# Fitting a minibinder to an SRPBCC family protein

How do you grip a surface that is greasy in the middle and charged around the edges? That is the problem posed by this site on an SRPBCC family protein from Bacteroidota. A binder has to cover nonpolar side chains while offering nearby acids, bases and backbone groups something in exchange for the water they give up. Every structure and outcome here is a computational prediction, and none comes from an assay.

Here is the target: MNHAVIHITWIMLILAGCEHPSADQKKITTGTMTYPVKNISVSINRPADEVYQFASRAENFPKWVAFVRSISKQGDLWIGKTDQGDIQIKWPAPNAFGILDHEVTLANGQTVNNPMRVIANNKGCEFVFTLFWMPGRTQAEFEEDAKLVAADLQTLKETMERSE

And here is our 79-residue starting binder: MLTEEELEKLESHSANTALYWAAYYVIRAKNKGNEEDIEKAIEEIRKAAKKKFKKKGDEEGFEEFWRKLKERVKDILAQ

Predicted structure:
Amino acid sequence: MNHAVIHITWIMLILAGCEHPSADQKKITTGTMTYPVKNISVSINRPADEVYQFASRAENFPKWVAFVRSISKQGDLWIGKTDQGDIQIKWPAPNAFGILDHEVTLANGQTVNNPMRVIANNKGCEFVFTLFWMPGRTQAEFEEDAKLVAADLQTLKETMERSE
Amino acid sequence: MLTEEELEKLESHSANTALYWAAYYVIRAKNKGNEEDIEKAIEEIRKAAKKKFKKKGDEEGFEEFWRKLKERVKDILAQ
């Protein structure tokens, strides 16, 4: 199965009878300090401070993040409703650096750190999300996660660039 | 209107992933189109999802997907 569909896995080419990985075999690669990563970004034709102001308001999350149906504040945390249960979002304090790094605790208790930020570029900006390939995700799942992130960033771009 | 590639994403992915793509397409239609464009996008999604679950023989799965999508559409339109 995975051999035929996922033909491009450079490692397995020791392909002579390569074994199927069990779901738990590769949680952490020995000898490496980093997970694989994709830095996903979009260029937005609006000033960085405008994009930061919109995106830094967690109540706007459902307007551009398809995963989050609605959001509400509970104490120092934000609670996002999703079709897979409630998530908790620890949102960063306002800052002058365009930093929107946030921590999400999923319904199953798993915590994910999402580096995210707005970077000025001439009169516009770049909006950047860093996606880590966390243990337990197949390559196909990770690649699809990246496409979903890119789609959300495109929604943000289009939202900010609407003239009215 | 969804492209053939976009419809195929709905048909080929897990129910949860298909729901995320469906939500994205509705948000995109809302942000770019009028009410008619939104209704067209929703109908295209419904047809693709129905085809997907029919091929699996999973009518209950289609009903659950559709129920979740309708709820999410209400949330999207309220934004």

At the outset, the binder's second helix lies against the target's F67, E144, K147, L148 and A151, while its fourth helix meets the target's A66, R69 and D83. At each step we change the binder and compare it with the best design so far, which I call the parent sequence.

## Step 1: W21F

We annotate W21F as strongly affinity-reducing in the prediction. The binder's W21, on helix 2, hydrogen-bonds to the target's E144 and rests against E144, K147, L148 and A151. With phenylalanine, no reliable bound arrangement emerges, perhaps because this ring is smaller and cannot donate a hydrogen bond.

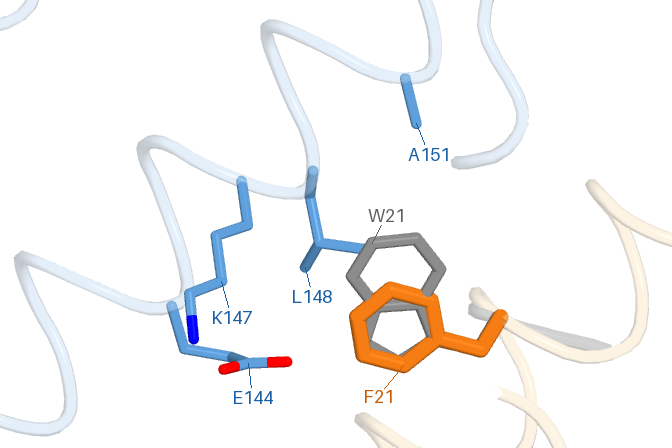
W21F, overlaid on the parent's pose near target E144, K147, L148 and A151, with the old side chain gray, the new one orange and target residues blue. In every panel, a dashed line is a polar contact in that particular model; only those that persist from model to model count as bonds in the text.

## Step 2: W21Y and Y24W

The model says W21Y with Y24W greatly weakens the interface. This pair reshuffles the rings on helix 2, where the binder's W21 and Y24 both touch the target's A151. The variant cannot be placed with confidence, so we cannot divide the blame. We keep the parent sequence.

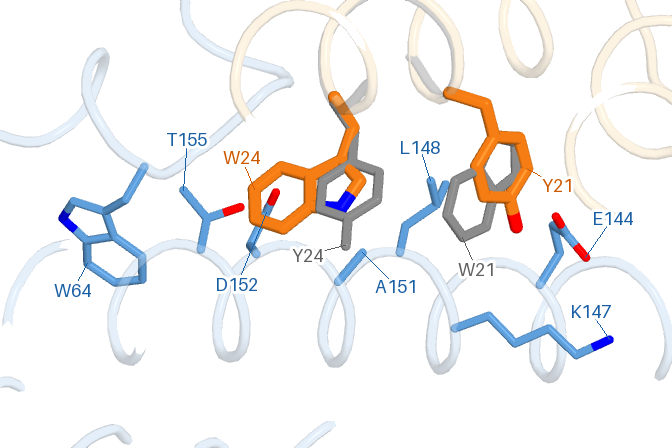
W21Y and Y24W, overlaid on the parent's pose near target W64, E144, L148, A151 and T155.

## Step 3: W21V

The predicted verdict on W21V is sharply reduced binding. Again there is no trustworthy pose. Valine is hydrophobic, but it is probably too short to span the target surface from E144 to A151, and it has no side-chain donor.

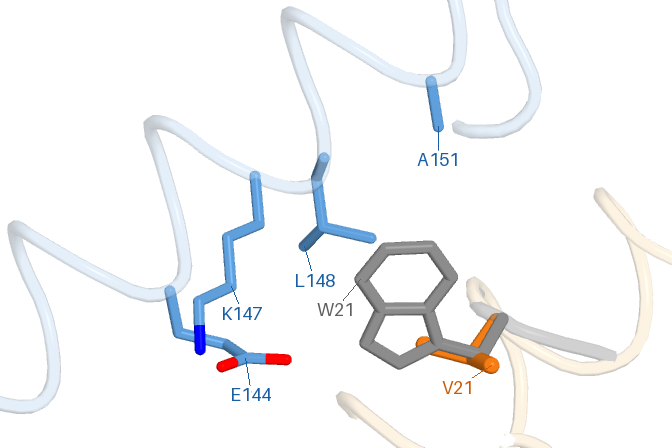
W21V, overlaid on the parent's pose near target E144, K147, L148 and A151.

## Step 4: Y20L and K32R

After Y20L and K32R, both on helix 2, we expect a large gain in affinity. Leucine keeps the tyrosine's contacts with the target's F67 and L148, a natural nonpolar match, but gives up its hydrogen bond to Q84. The binder's K32 has no steady partner, whereas R32 forms a salt bridge with the target's E158. Elsewhere, binder R72 loses its bridge to target D83.

Either change could be responsible, and both enter the parent sequence.

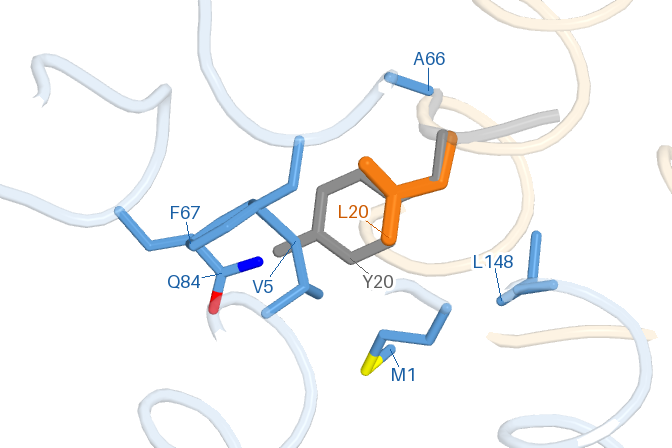
Y20L, with target A66, F67, Q84 and L148.

## Step 5: E71F

The computed binding outcome for E71F is a loss. On helix 4, the binder's E71 forms a salt bridge with the target's R69, which phenylalanine only grazes. Binder Q79 picks up contact with target P62, but that apparently cannot replace the charge pair.

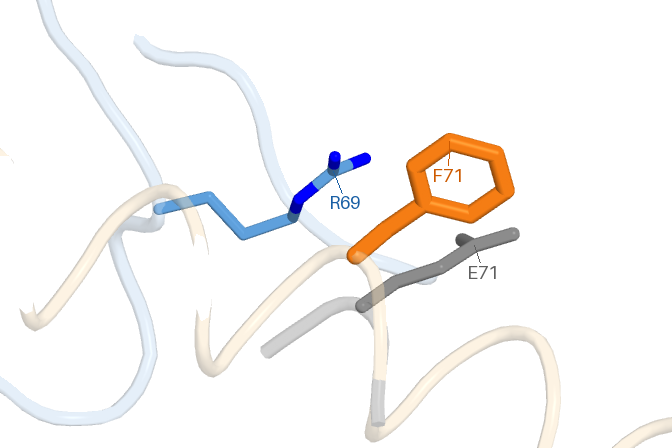
E71F, with target R69.

## Step 6: W21F

On the current parent sequence, W21F is annotated as strongly affinity-reducing in the model. Tryptophan's hydrogen bond to target E144 and its broad packing give way to an uncertain pose. The binder's L20 and R32 do not rescue it.

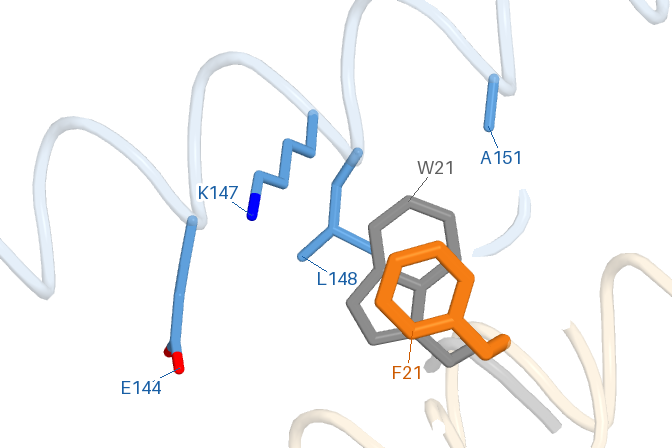
W21F, with target E144, K147, L148 and A151.

## Step 7: I27K

The model says I27K strengthens the interface. Isoleucine, on helix 2, simply leans on the target's A66. Lysine hydrogen-bonds to the backbone of target P62 and V65 and lies against T155. Backbone carbonyls welcome an ammonium group, which plausibly explains the gain.

Around it, binder N31 meets target R162, and W21 stops packing against target E144 but keeps the hydrogen bond. Binder R72 regains its bridge to target D83, though it comes near the like charge of R69. We carry K27 forward.

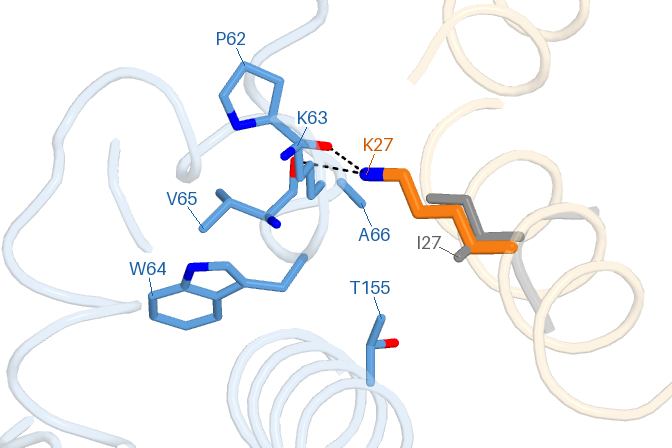
I27K, with target P62, V65, A66 and T155.

## Step 8: W21F and E35D

For W21F with E35D, the predicted verdict is reduced binding. This time we have a pose to inspect. F21 still touches the target's K147 and L148, but misses A151 and the hydrogen bond to E144. Binder position 35, on helix 3, has no lasting contact either way, and binder Q79 adds a hydrogen bond to the target's P62 backbone. Given the earlier steps, I suspect the missing tryptophan.

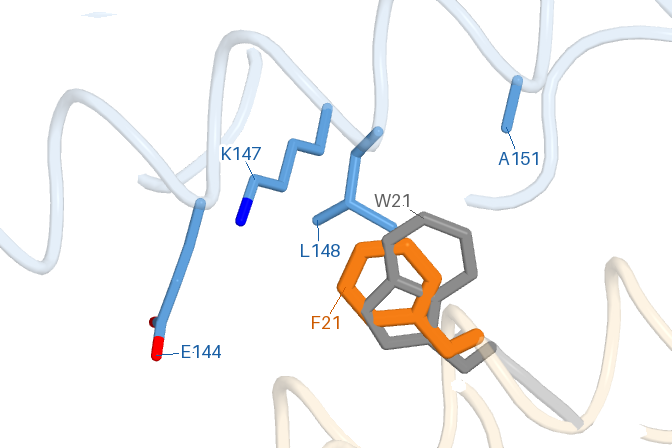
W21F, with target E144, K147, L148 and A151.

## Step 9: T17S and W21Y

After T17S and W21Y, the binder is expected to lose a great deal of affinity. On helix 2, T17 only brushes the target's E144, while S17 hydrogen-bonds to it and touches target H7. Y21 also hydrogen-bonds to E144 and packs against it and L148, but lets go of K147 and A151. A donor alone therefore seems insufficient at position 21, although the serine may share the blame.

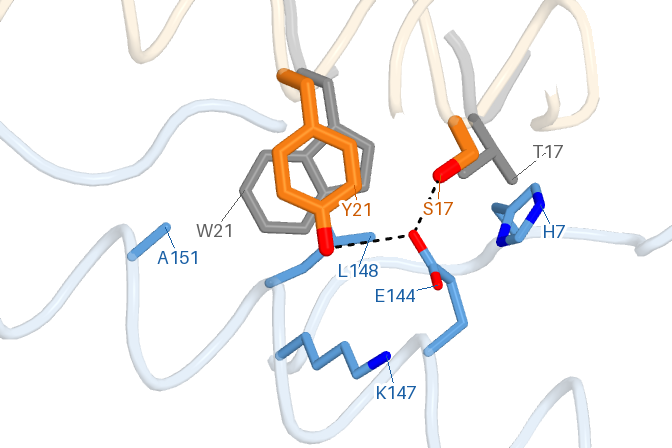
T17S and W21Y, with target H7, E144, K147, L148 and A151.

## Step 10: H13S and Q79L

Against the parent sequence, the computed outcome for H13S with Q79L is a wash. Both positions lie in binder loops. Serine keeps histidine's hydrogen bond to target E144 without its packing, and binder T17 now rests on that glutamate. Leucine touches the target's P62 and K63, just as glutamine does. Binder K27 slips off target T155 at no evident cost. The parent sequence stays.

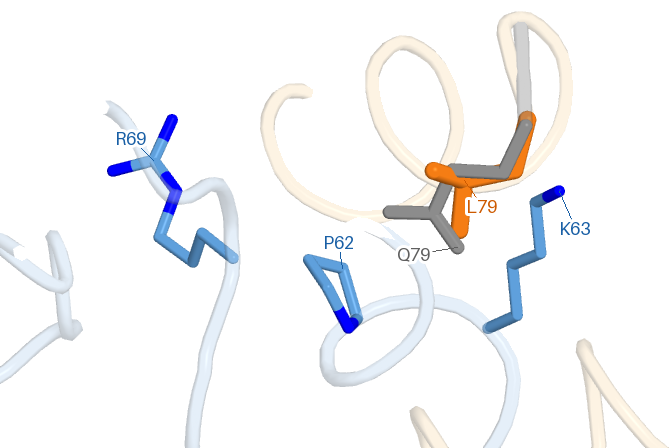
Q79L, with target P62, K63 and R69.

## Step 11: R28H and K30A

Our predicted annotation for R28H with K30A is strongly affinity-reducing. On helix 2, R28 and K30 merely skim the target's E158 and R162, respectively. H28 gains a hydrogen bond to E158, A30 has no regular contact, and binder K9 and W21 add contacts with target E144. None of this explains the loss. Removing positive charge might matter, but that is conjecture.

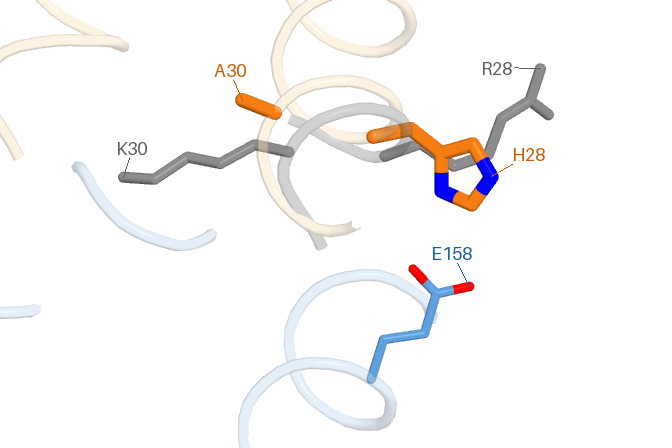
R28H and K30A, with target E158.

## Step 12: L20Y and K27I

The model says L20Y with K27I weakens the interface. Both restore starting residues. Y20 covers the target's A66 as well as F67 and L148, while I27 returns to A66 and gives up the backbone hydrogen bonds to P62 and V65. Other contacts shift too, and binder R72 loses its bridge to target D83. The result agrees with step 7 but does not isolate position 20.

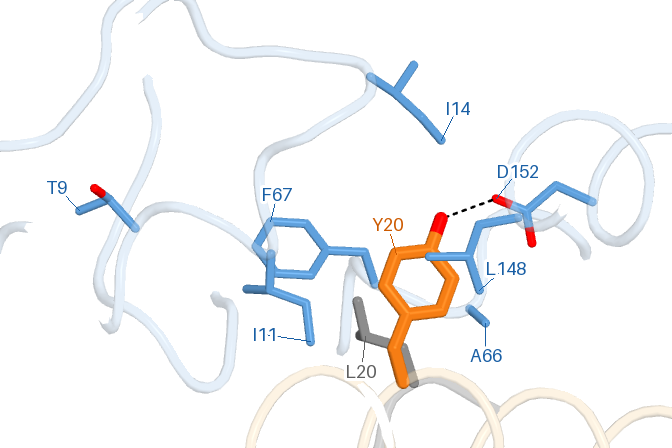
L20Y, with target A66, F67, L148 and D152.

## Step 13: N16S and R32H

The computed verdict on N16S with R32H is reduced binding. On helix 2, N16 rests against the target's Q84, which the shorter serine hardly reaches. H32 touches and hydrogen-bonds to target E158, but histidine is mostly neutral, and the salt bridge is gone. Either loss could matter.

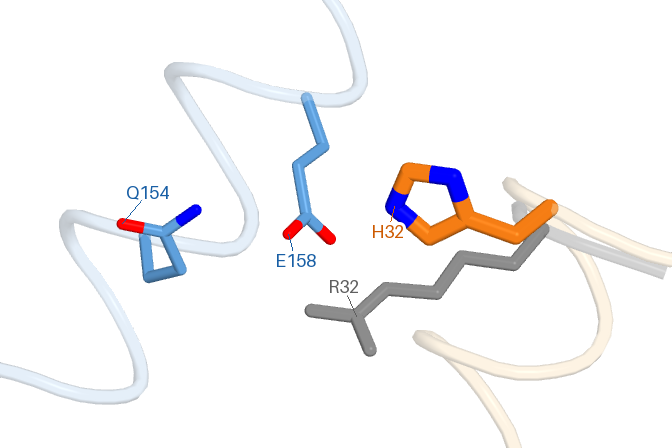
R32H, with target Q154 and E158.

## Step 14: N31W

After N31W, we predict lower affinity than the parent sequence has. Asparagine, on helix 2, rests against the target's R162. Tryptophan lies on target T159 and makes a backbone hydrogen bond to R162, while binder K27 loses touch with target T155. The bulky ring may fit this polar edge poorly, but the contacts give no clear cause.

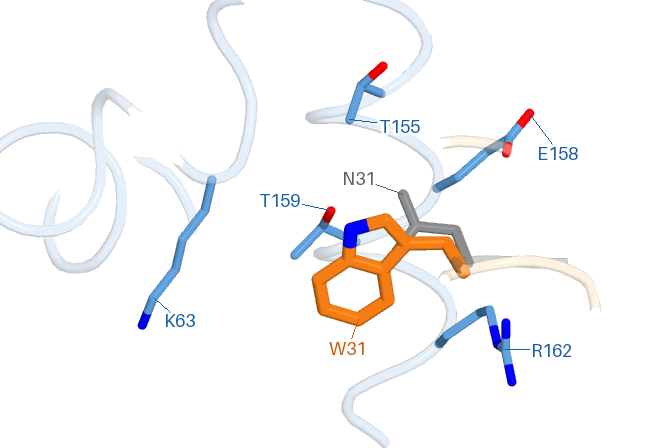
N31W, with target T155, E158, T159 and R162.

## Step 15: A78K

The modelled binding outcome for A78K is a wash. Neither alanine nor lysine at this helix 4 position engages the target consistently, so the new charge seems to have no partner. Binder N31 drifts from target R162 without apparent penalty. We leave the change behind.

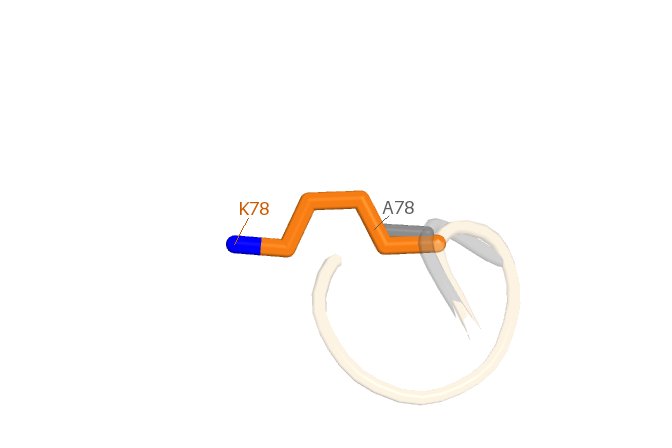
A78K, with no target residue close enough to draw.

## Step 16: W21M and R72W

The prediction annotates W21M with R72W as strongly affinity-reducing. The binder's R72, on helix 4, hydrogen-bonds to the target's A66 backbone, lies against R69 and pairs with D83. Tryptophan cannot supply that charge, and methionine at 21 cannot supply the indole's ring or donor. No convincing pose remains to separate the effects.

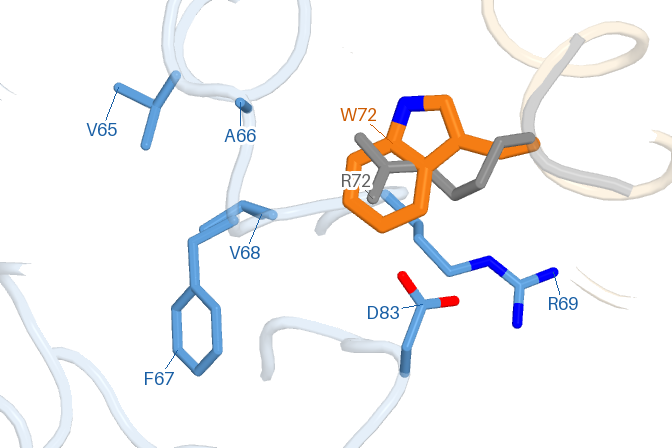
R72W, overlaid on the parent's pose near target A66, R69 and D83.

## Step 17: W21I and K27E

The model says W21I with K27E severely weakens the interface. Isoleucine removes the donor to target E144, and glutamate puts a negative charge where lysine hydrogen-bonds to the backbone of target P62 and V65. Both look chemically unfavorable, but with the pose unresolved, that remains an inference.

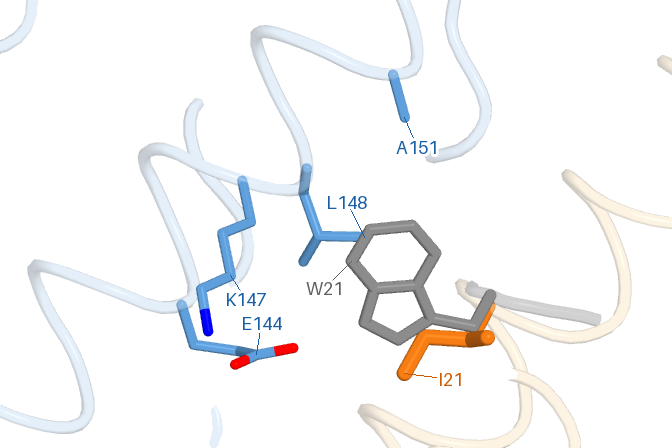
W21I, overlaid on the parent's pose near target E144, K147, L148 and A151.

## Step 18: H13S

The predicted verdict on H13S alone is essentially unchanged binding. Histidine packs against and hydrogen-bonds to the target's E144, while serine scarcely touches it, and binder N31 again leaves target R162. These contacts appear dispensable. The parent sequence stays.

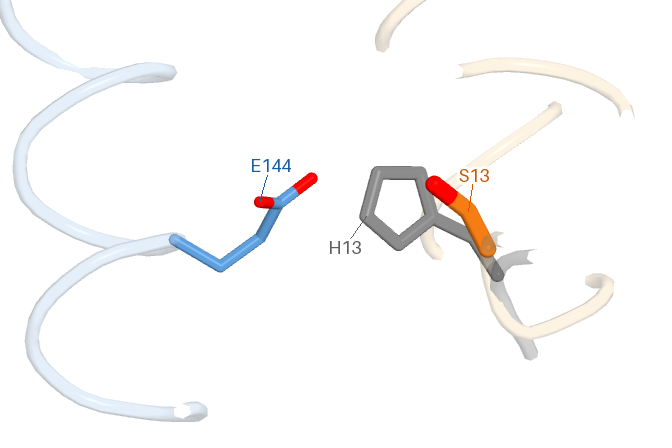
H13S, with target E144.

## What this target wants

The best design carries Y20L, I27K and K32R. It has a confidently modelled interface and is predicted to bind far better than the start.

Here is its sequence: MLTEEELEKLESHSANTALLWAAYYVKRAKNRGNEEDIEKAIEEIRKAAKKKFKKKGDEEGFEEFWRKLKERVKDILAQ

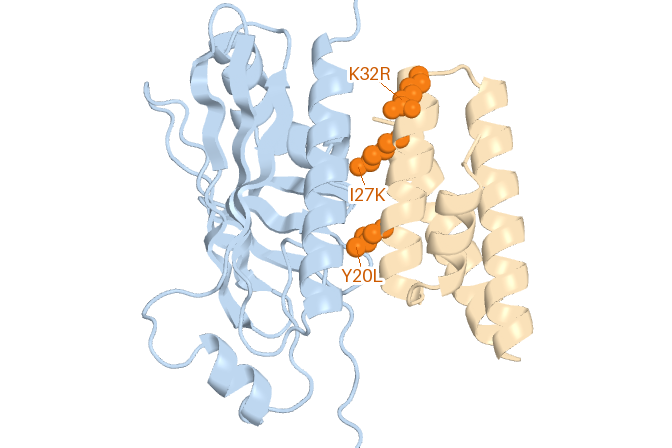
The final complex, with the target pale blue, the binder pale orange and the changed side chains as orange spheres.

Above all, the predictions favor tryptophan at binder position 21, hydrogen-bonding to the target's E144 while covering K147, L148 and A151. Every variant without it fares worse. They also favor lysine at binder 27, for the backbone of target P62 and V65, and an acid at binder 71, opposite target R69.

Leucine at binder 20, against target F67 and L148, and arginine at binder 32, paired with target E158, are favored together, with their individual shares unknown. The binder's N16, R28, K30 and R72 are prudent to keep, though each is changed only in company. Binder positions 13, 78 and 79 tolerate the substitutions tried.

The predictions argue against shrinking the tryptophan, trading a salt bridge for a ring, or putting a bulky aromatic at binder 31. They favor a well-covered nonpolar center, with donors and charges matched to specific partners around its edge.